User: What is the target, and where does the nanobody sit on it?

Expert: It is a DUF4099 domain-containing protein from Alistipes, possibly just one domain of it. The modelled site spans a helix, the edge of a sheet and nearby loops. All structures here, and all verdicts on whether binding rises, falls or holds, are computed rather than measured.

User: The target sequence is MERFDESAIDWVAAAKRGISRRMLKEYGFLELLLEGGTTPVIPLTLTLADVTIKLDATLRLTEDCDKNVRFEVLGYGWEE

The starting nanobody is QVQLQESGGGLVQAGGSLRLSCAASGSTSGIDSMGWYRQAPGKQREFVAISIDVLYVYAGSVKGRFTISRDNAKNTVYLQMNSLEPEDTAVYYCNVVRNRRQYWGQGTQVTVSA

The predicted pose of the binder on its target:
């Protein structure tokens, strides 16, 4: 049972920030996310504004008050 | 030429909740990110949470207790703070990045009593 429609995800924006659809599908996390699940802790390299950070984090999807689907990234440590 | 108006701070007992708001006005087209930092007395300002494109990113210290959300139509970012602890006591600052420039609010005090 999916809680999110994949077509509502802006994959171009996600990939720009460091989260690619291909990576998530290859590791089996895409379906987990679409069902409202949370990934295990995984290493990510994110681009935030003008900085790149490396962190270990979990991912889940959430829906904003204006109905945009977003990635919720819960960090466990930071490296800039 | 971005003005930031924060609200929602105050005094709350441990275990309580607060919701912070930050509204951006002025030249708001091209806002890239909106987020929250905090600074406790005698400490350096630390990252709390940021909304950027399709990402909501949180520091590990607030994991599971704080939720960021963003209303792009109102150029407003929110921070819902639950299960507050005395260690969360700090001045909370709104941060906006627009066209590679940072803008900071004046800060709102959050005090969590034991």
């Amino acid at each position: 049972m999916e809680r999110f429609d994949e077509s509502a995800i802006d994959w171009v924006a996600a990939a720009k920030r460091g989260i690619s659809r291909r990576m998530l599908k290859e590791y089996g996390f895409l379906e987990l996310l679409l069902e409202g699940g949370t990934t295990p802790v995984i290493p990510l390299t994110l681009t935030l504004a003008d900085v790149t950070i490396k962190l270990d984090a979990t991912l889940r999807l959430t829906e904003d008050c204006d109905k945009n689907v977003r990635f919720e990234v819960l960090g466990y440590g930071w490296e800039e | 030429q971005v003005q930031l108006q924060e609200s929602g701070g105050g005094l709350v007992q441990a275990g309580g909740s607060l919701r912070l708001s930050c509204a951006a006005s002025g030249s708001t087209s091209g806002i890239d990110s909106m987020g929250w930092y905090r600074q406790a007395p005698g400490k350096q300002r630390e990252f709390v949470a940021i909304s950027i494109d399709v990402l909501y990113v949180y520091a590990g210290s607030v994991k599971g207790r704080f939720t960021i959300s963003r209303d792009n139509a109102k150029n407003t970012v929110y921070l819902q703070m639950n299960s507050l602890e005395p260690e969360d006591t700090a001045v909370y600052y709104c941060n906006v990045v627009r066209n590679r420039r940072q803008y900071w609010g004046q800060g709102t005090q959050v005090t969590v009593s034991a």

Which residues meet?

Expert: With each chain numbered sequentially, binder residues Val54, Tyr56 and Tyr58 in CDR2 pair backbone to backbone with target Phe71, Val73 and Gly75. Binder Asp32 and Asp53 form salt bridges with target Arg17. The best design so far is the parent of each new variant.

User: Should I expect D32N+I52Y+Y58N to leave binding intact, or change it?

Expert: Change it, much for the worse, with no reliable pose predicted. In the parent, Asp32 pairs with target Arg17, Ile52 packs against target Arg17 and Leu48, and Tyr58 against target Glu72 and Leu74. Lost charge, added bulk or lost packing could each contribute.

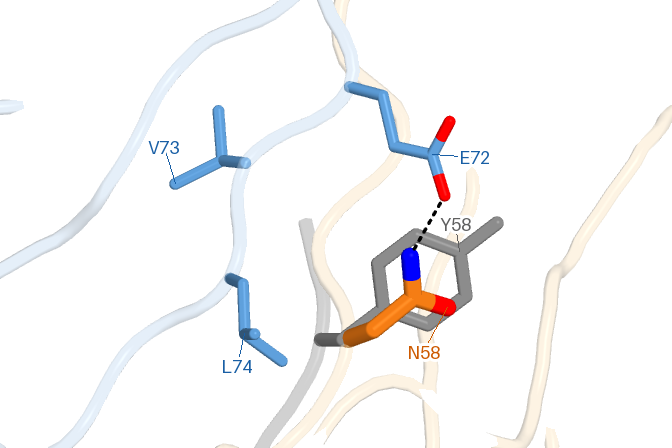
Y58N near target Glu72, Val73 and Leu74, with the old side chain gray, the new one orange and target residues blue. Each close-up shows one of several predicted models, with close polar atoms joined by dashes; a bond that most other predictions lack is treated as absent in the text.

User: Should Y56L be avoided?

Expert: No, it boosts predicted binding and becomes the parent. Tyr56 touches target Thr62 and Arg70 and hydrogen-bonds to target Asp64 and Arg70. Leucine keeps only the Arg70 packing and the backbone pairing. A smaller side chain may fit more easily, though the contacts alone do not explain the gain.

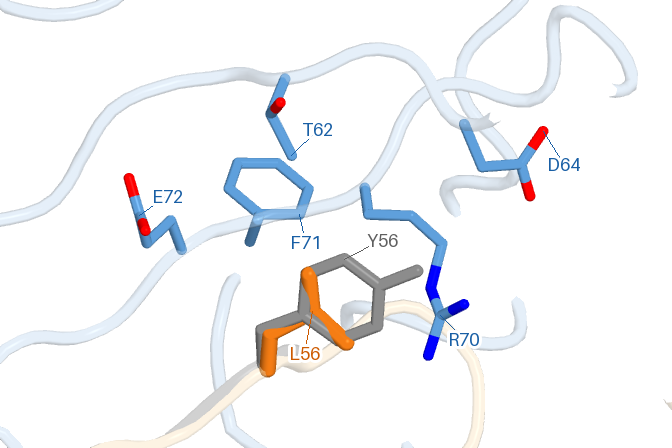
Y56L beside target Thr62, Asp64 and Arg70.

User: Can D32V be regarded as beneficial?

Expert: No, it is predicted to be detrimental and is dropped. This CDR1 position trades its salt bridge to target Arg17 for packing on target Ala49. Valine's small nonpolar contact apparently does not repay that loss.

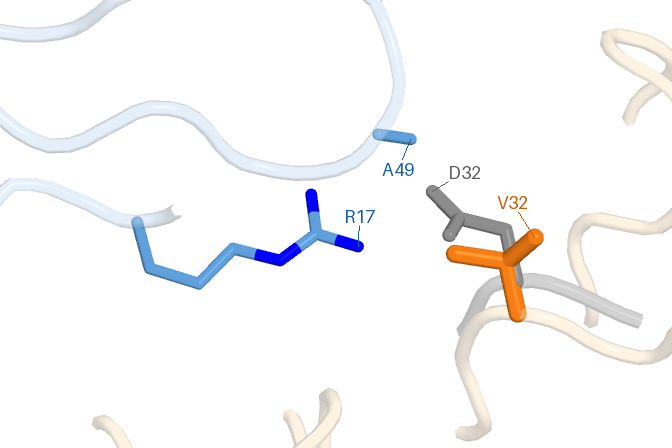
D32V with target Arg17 and Ala49.

User: Is D32L+V54G+L56F predicted to improve on the parent?

Expert: No, it is a large step backward, without a dependable pose. It removes the salt bridge to target Arg17, deletes the valine side chain resting on target Ala13, Ala14 and Phe71, and puts a ring back beside target Arg70. This variant cannot separate those effects.

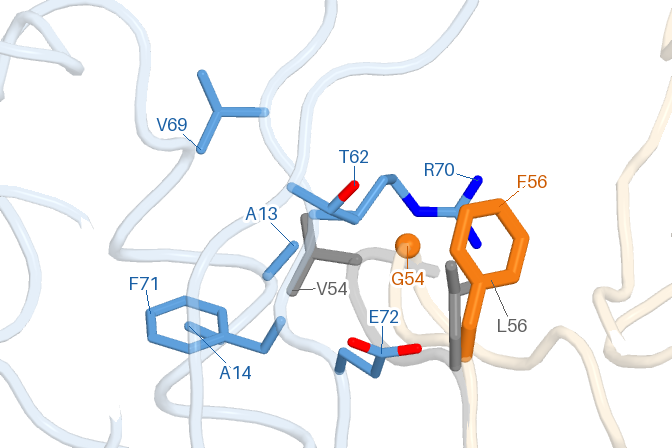
V54G and L56F laid onto the earlier design's pose, near target Ala13, Ala14, Arg70 and Phe71.

User: Does L55P+Y58Q+A59P compromise recognition?

Expert: Yes, severely in the prediction, which settles on no pose. Leu55 normally nestles among target Arg17, Ile19, Leu46 and Phe71, Tyr58 lies against target Glu72, and Ala59 grazes target Leu74 and Gly75. Proline restricts the backbone and lacks an amide hydrogen, so two of them could disrupt strand pairing.

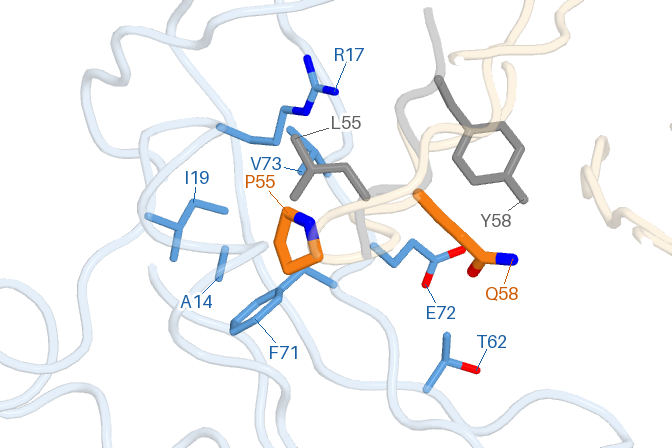
L55P and Y58Q laid onto the earlier design's pose, near target Arg17, Ile19, Phe71 and Glu72.

User: Should I expect I52F to preserve binding, or change it?

Expert: Change it, with a steep predicted fall and no trustworthy pose. Ile52 in CDR2 fits against target Arg17, Leu48 and Ala49. Phenylalanine is also hydrophobic, so size or shape is the likely problem, consistent with the earlier variant carrying tyrosine here.

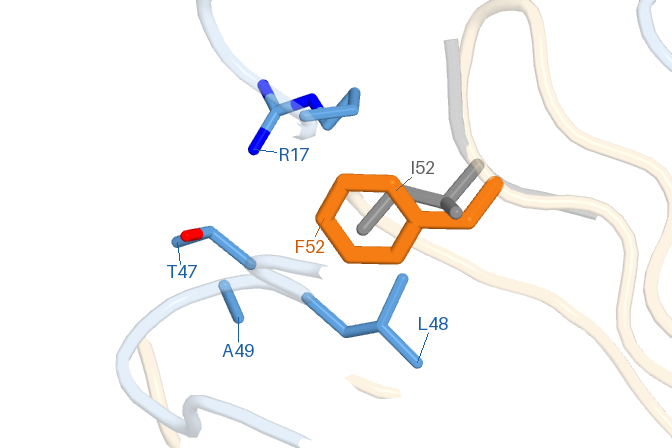
I52F near target Arg17, Leu48 and Ala49.

User: Should V54G on its own be avoided?

Expert: Yes, predicted binding drops sharply and the pose becomes uncertain. Val54 covers target Ala13 and Ala14 while its backbone bonds to target Phe71. Glycine removes that packing and probably loosens the strand, which could suffice to explain the earlier triple containing it.

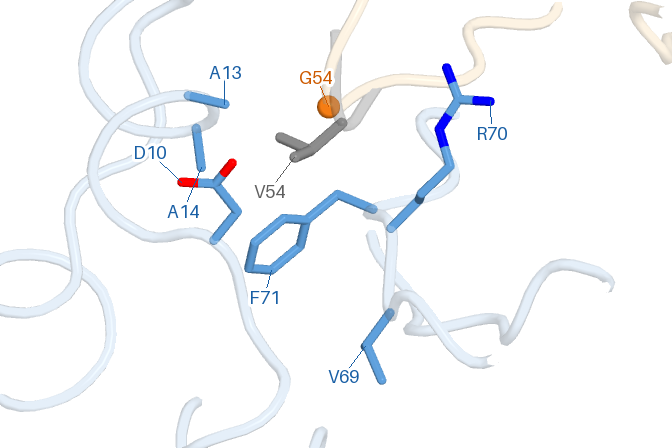
V54G beside target Ala13, Ala14 and Phe71.

User: Can S51T be regarded as beneficial?

Expert: No, it is predicted to be inconsequential, so the parent stays. Ser51 in CDR2 hydrogen-bonds to target Arg70, whereas threonine makes no lasting contact. That bond seems dispensable.

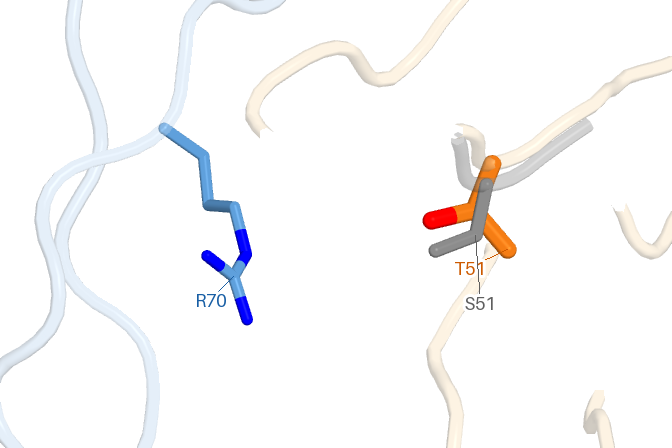
S51T with target Arg70.

User: Is L55M+L56H+R100Y an improvement?

Expert: No, the prediction is far worse and offers no convincing pose. The mutations alter Leu55's fit around target Ile19 and Phe71, put a polar ring beside target Arg70, and remove the CDR3 arginine that meets target Asp50. No single one can be blamed.

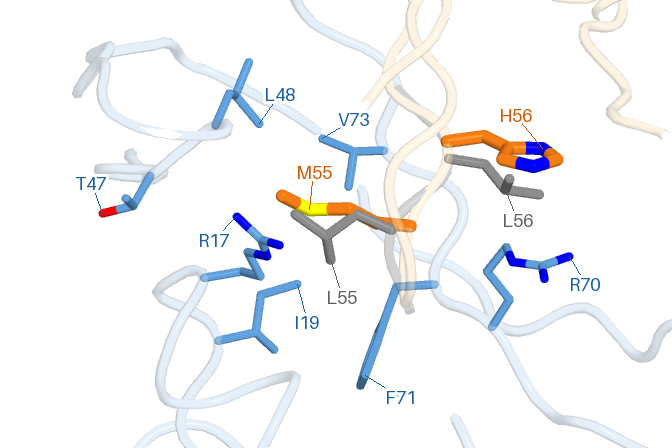
L55M and L56H near target Ile19, Arg70 and Phe71.

User: Does A59K compromise recognition?

Expert: No, predicted recognition improves, and this becomes the parent. Ala59 brushes target Leu74 and Gly75, and lysine only brushes Gly75, while binder Tyr58 gains packing on target Leu74. No salt bridge appears, so the benefit may be indirect.

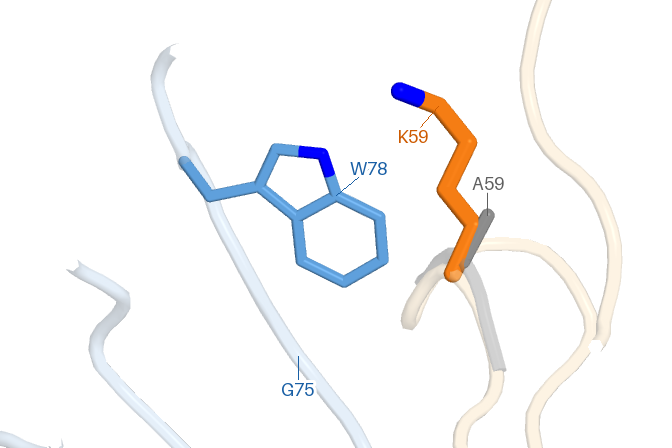
A59K near target Gly75 and Trp78.

User: Should I expect R100N to leave binding intact?

Expert: Yes, predicted binding is about the same, and the parent is retained. Asparagine still touches target Asp50 but loses arginine's salt bridge to it, suggesting that this charge pair adds little.

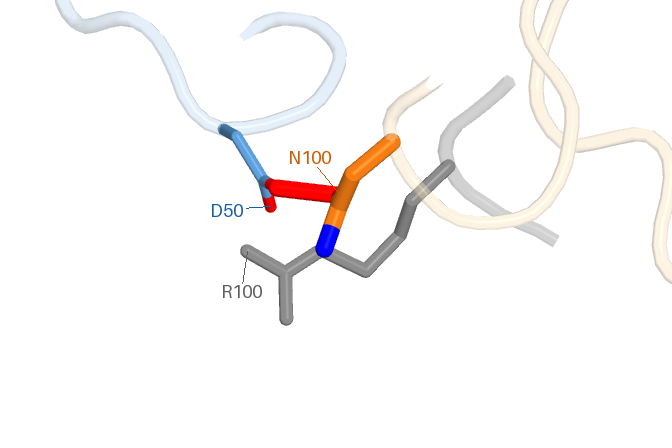
R100N with target Asp50.

User: Should L55E+V57F+Y58W be avoided?

Expert: Yes, predicted binding falls steeply, leaving no credible pose. Glutamate brings charge into Leu55's largely hydrophobic niche. Larger rings replace Val57, against target Val73 and Trp78, and Tyr58, against target Glu72 and Leu74. Buried charge and crowding are both plausible causes.

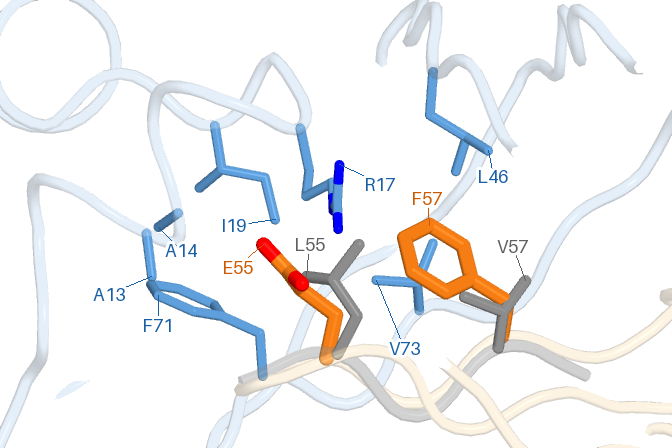
L55E and V57F near target Ile19, Leu46, Phe71 and Val73.

User: Can S51G+V54R+R100T be regarded as beneficial?

Expert: No, it is predicted to be highly detrimental, with the pose unresolved. The hydrogen bond to target Arg70 and salt bridge to target Asp50 each seemed expendable earlier. Suspicion therefore falls on the long, charged arginine where Val54 meets target Ala13 and Ala14, though that mutation is not isolated.

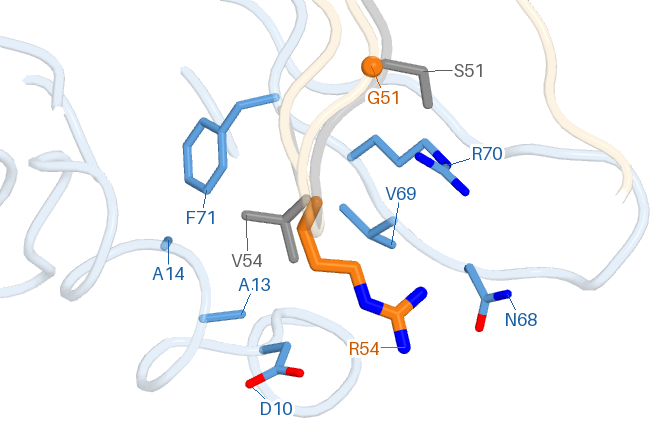
V54R and S51G near target Ala13, Ala14, Arg70 and Phe71.

User: Is R100K predicted to improve on the parent?

Expert: No, it is roughly equal and is not kept. Lysine touches target Asp50 but, despite its charge, does not retain the salt bridge. As with asparagine, the loss seems to matter little.

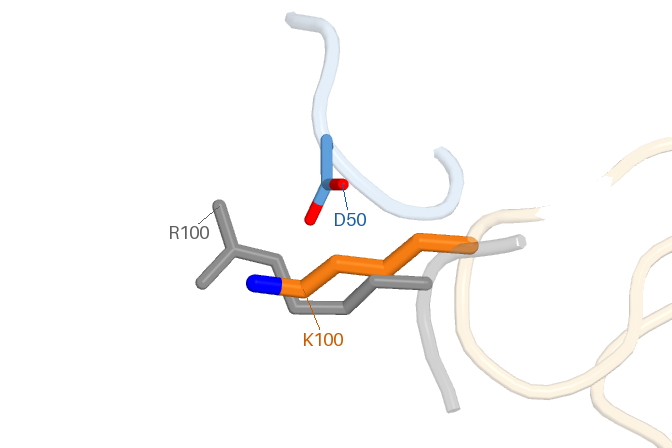
R100K with target Asp50.

User: Does D32L+Y58L+Q102E compromise recognition?

Expert: No, predicted recognition improves, and all three carry forward. Leu32 exchanges the salt bridge to target Arg17 for packing on target Ala49. Leu58 keeps the backbone pairing and target Glu72 contact but loses target Leu74. Position 102 in CDR3 makes no persistent contact before or after.

Hydrogen bonds also shift: binder Ser51, Asp53 and Leu55 lose theirs to target Arg70, while the binder's framework Arg70 gains backbone bonds to target Asp64 and Arg70. No mutation can take sole credit, but Asp32 is evidently not essential in this combination.

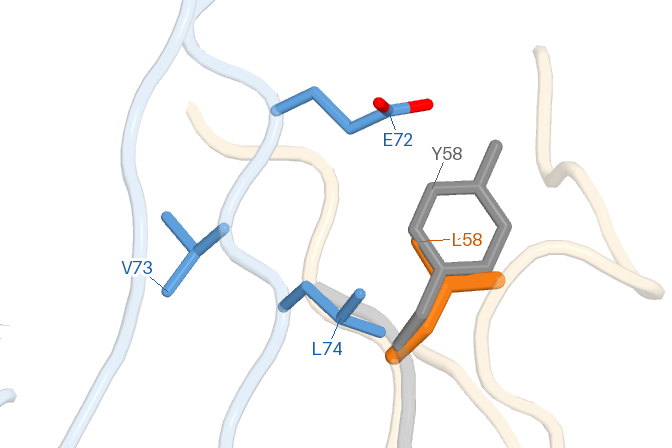
Y58L beside target Glu72, Val73 and Leu74.

User: Should I expect S33M+L55M+L58Y to leave binding intact, or change it?

Expert: Change it, with a large predicted decline. Met33 in CDR1 grazes target Leu48, where serine had no stable contact. Met55 gains target Val73 but loses Phe71, and Tyr58 makes the same contacts as leucine. Binder Ile50 and Asp53 gain contacts, while Ile52 leaves target Ala49 and the framework Arg70 loses its backbone bonds. Both variants containing Met55 fare poorly, but neither isolates it.

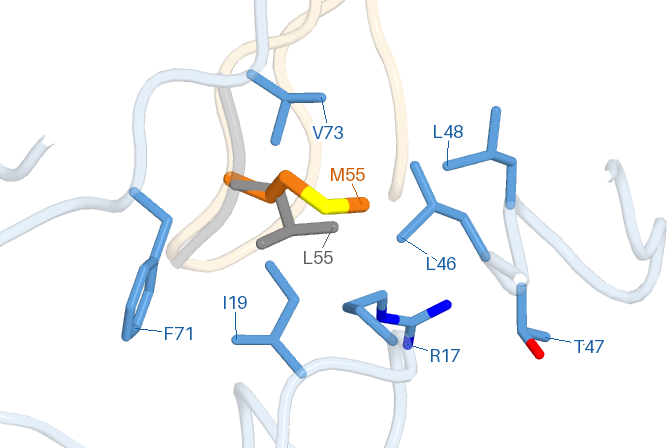
L55M among target Ile19, Leu46, Phe71 and Val73.

User: Which design is best overall?

Expert: The one carrying D32L+Y56L+Y58L+A59K+Q102E, predicted to bind far better than the start, with a confidently modelled interface.

Its sequence is QVQLQESGGGLVQAGGSLRLSCAASGSTSGILSMGWYRQAPGKQREFVAISIDVLLVLKGSVKGRFTISRDNAKNTVYLQMNSLEPEDTAVYYCNVVRNRREYWGQGTQVTVSA

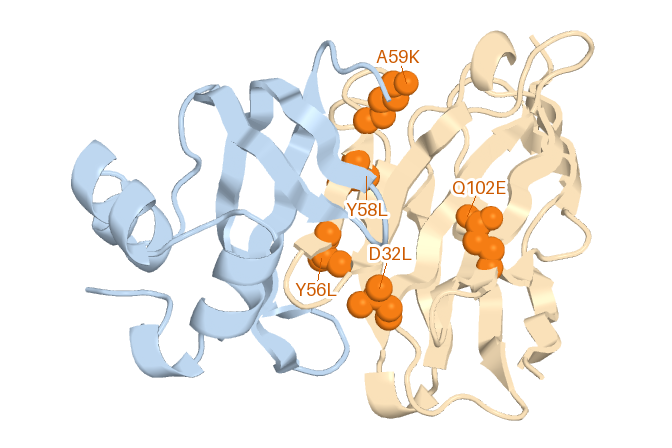
The whole final complex, with the target pale blue, the binder pale orange and side chains that differ from the start as orange spheres.

User: What does this target want from a binder?

Expert: The predictions favor a CDR2 strand pairing with target Phe71, Val73 and Gly75 through binder positions 54, 56 and 58, lined with aliphatic side chains. Ile52 packs on target Arg17, Leu48 and Ala49, Val54 on the helix alanines, Leu55 among target Ile19, Leu46 and Phe71, and Val57 on target Val73 and Trp78. Leucine is preferred to tyrosine at 56, and lysine to alanine at 59, where it touches target Trp78 in the final model. Asp53 keeps a salt bridge to target Arg17. Leu32 and Leu58 are supported only together with Glu102, while positions 51 and 100 tolerate the single mutations tried.

The predictions argue against phenylalanine at 52, glycine at 54 and valine at 32. More tentatively, from combined mutations, they disfavor prolines in the strand, charge at 54 or 55, and methionine at 55.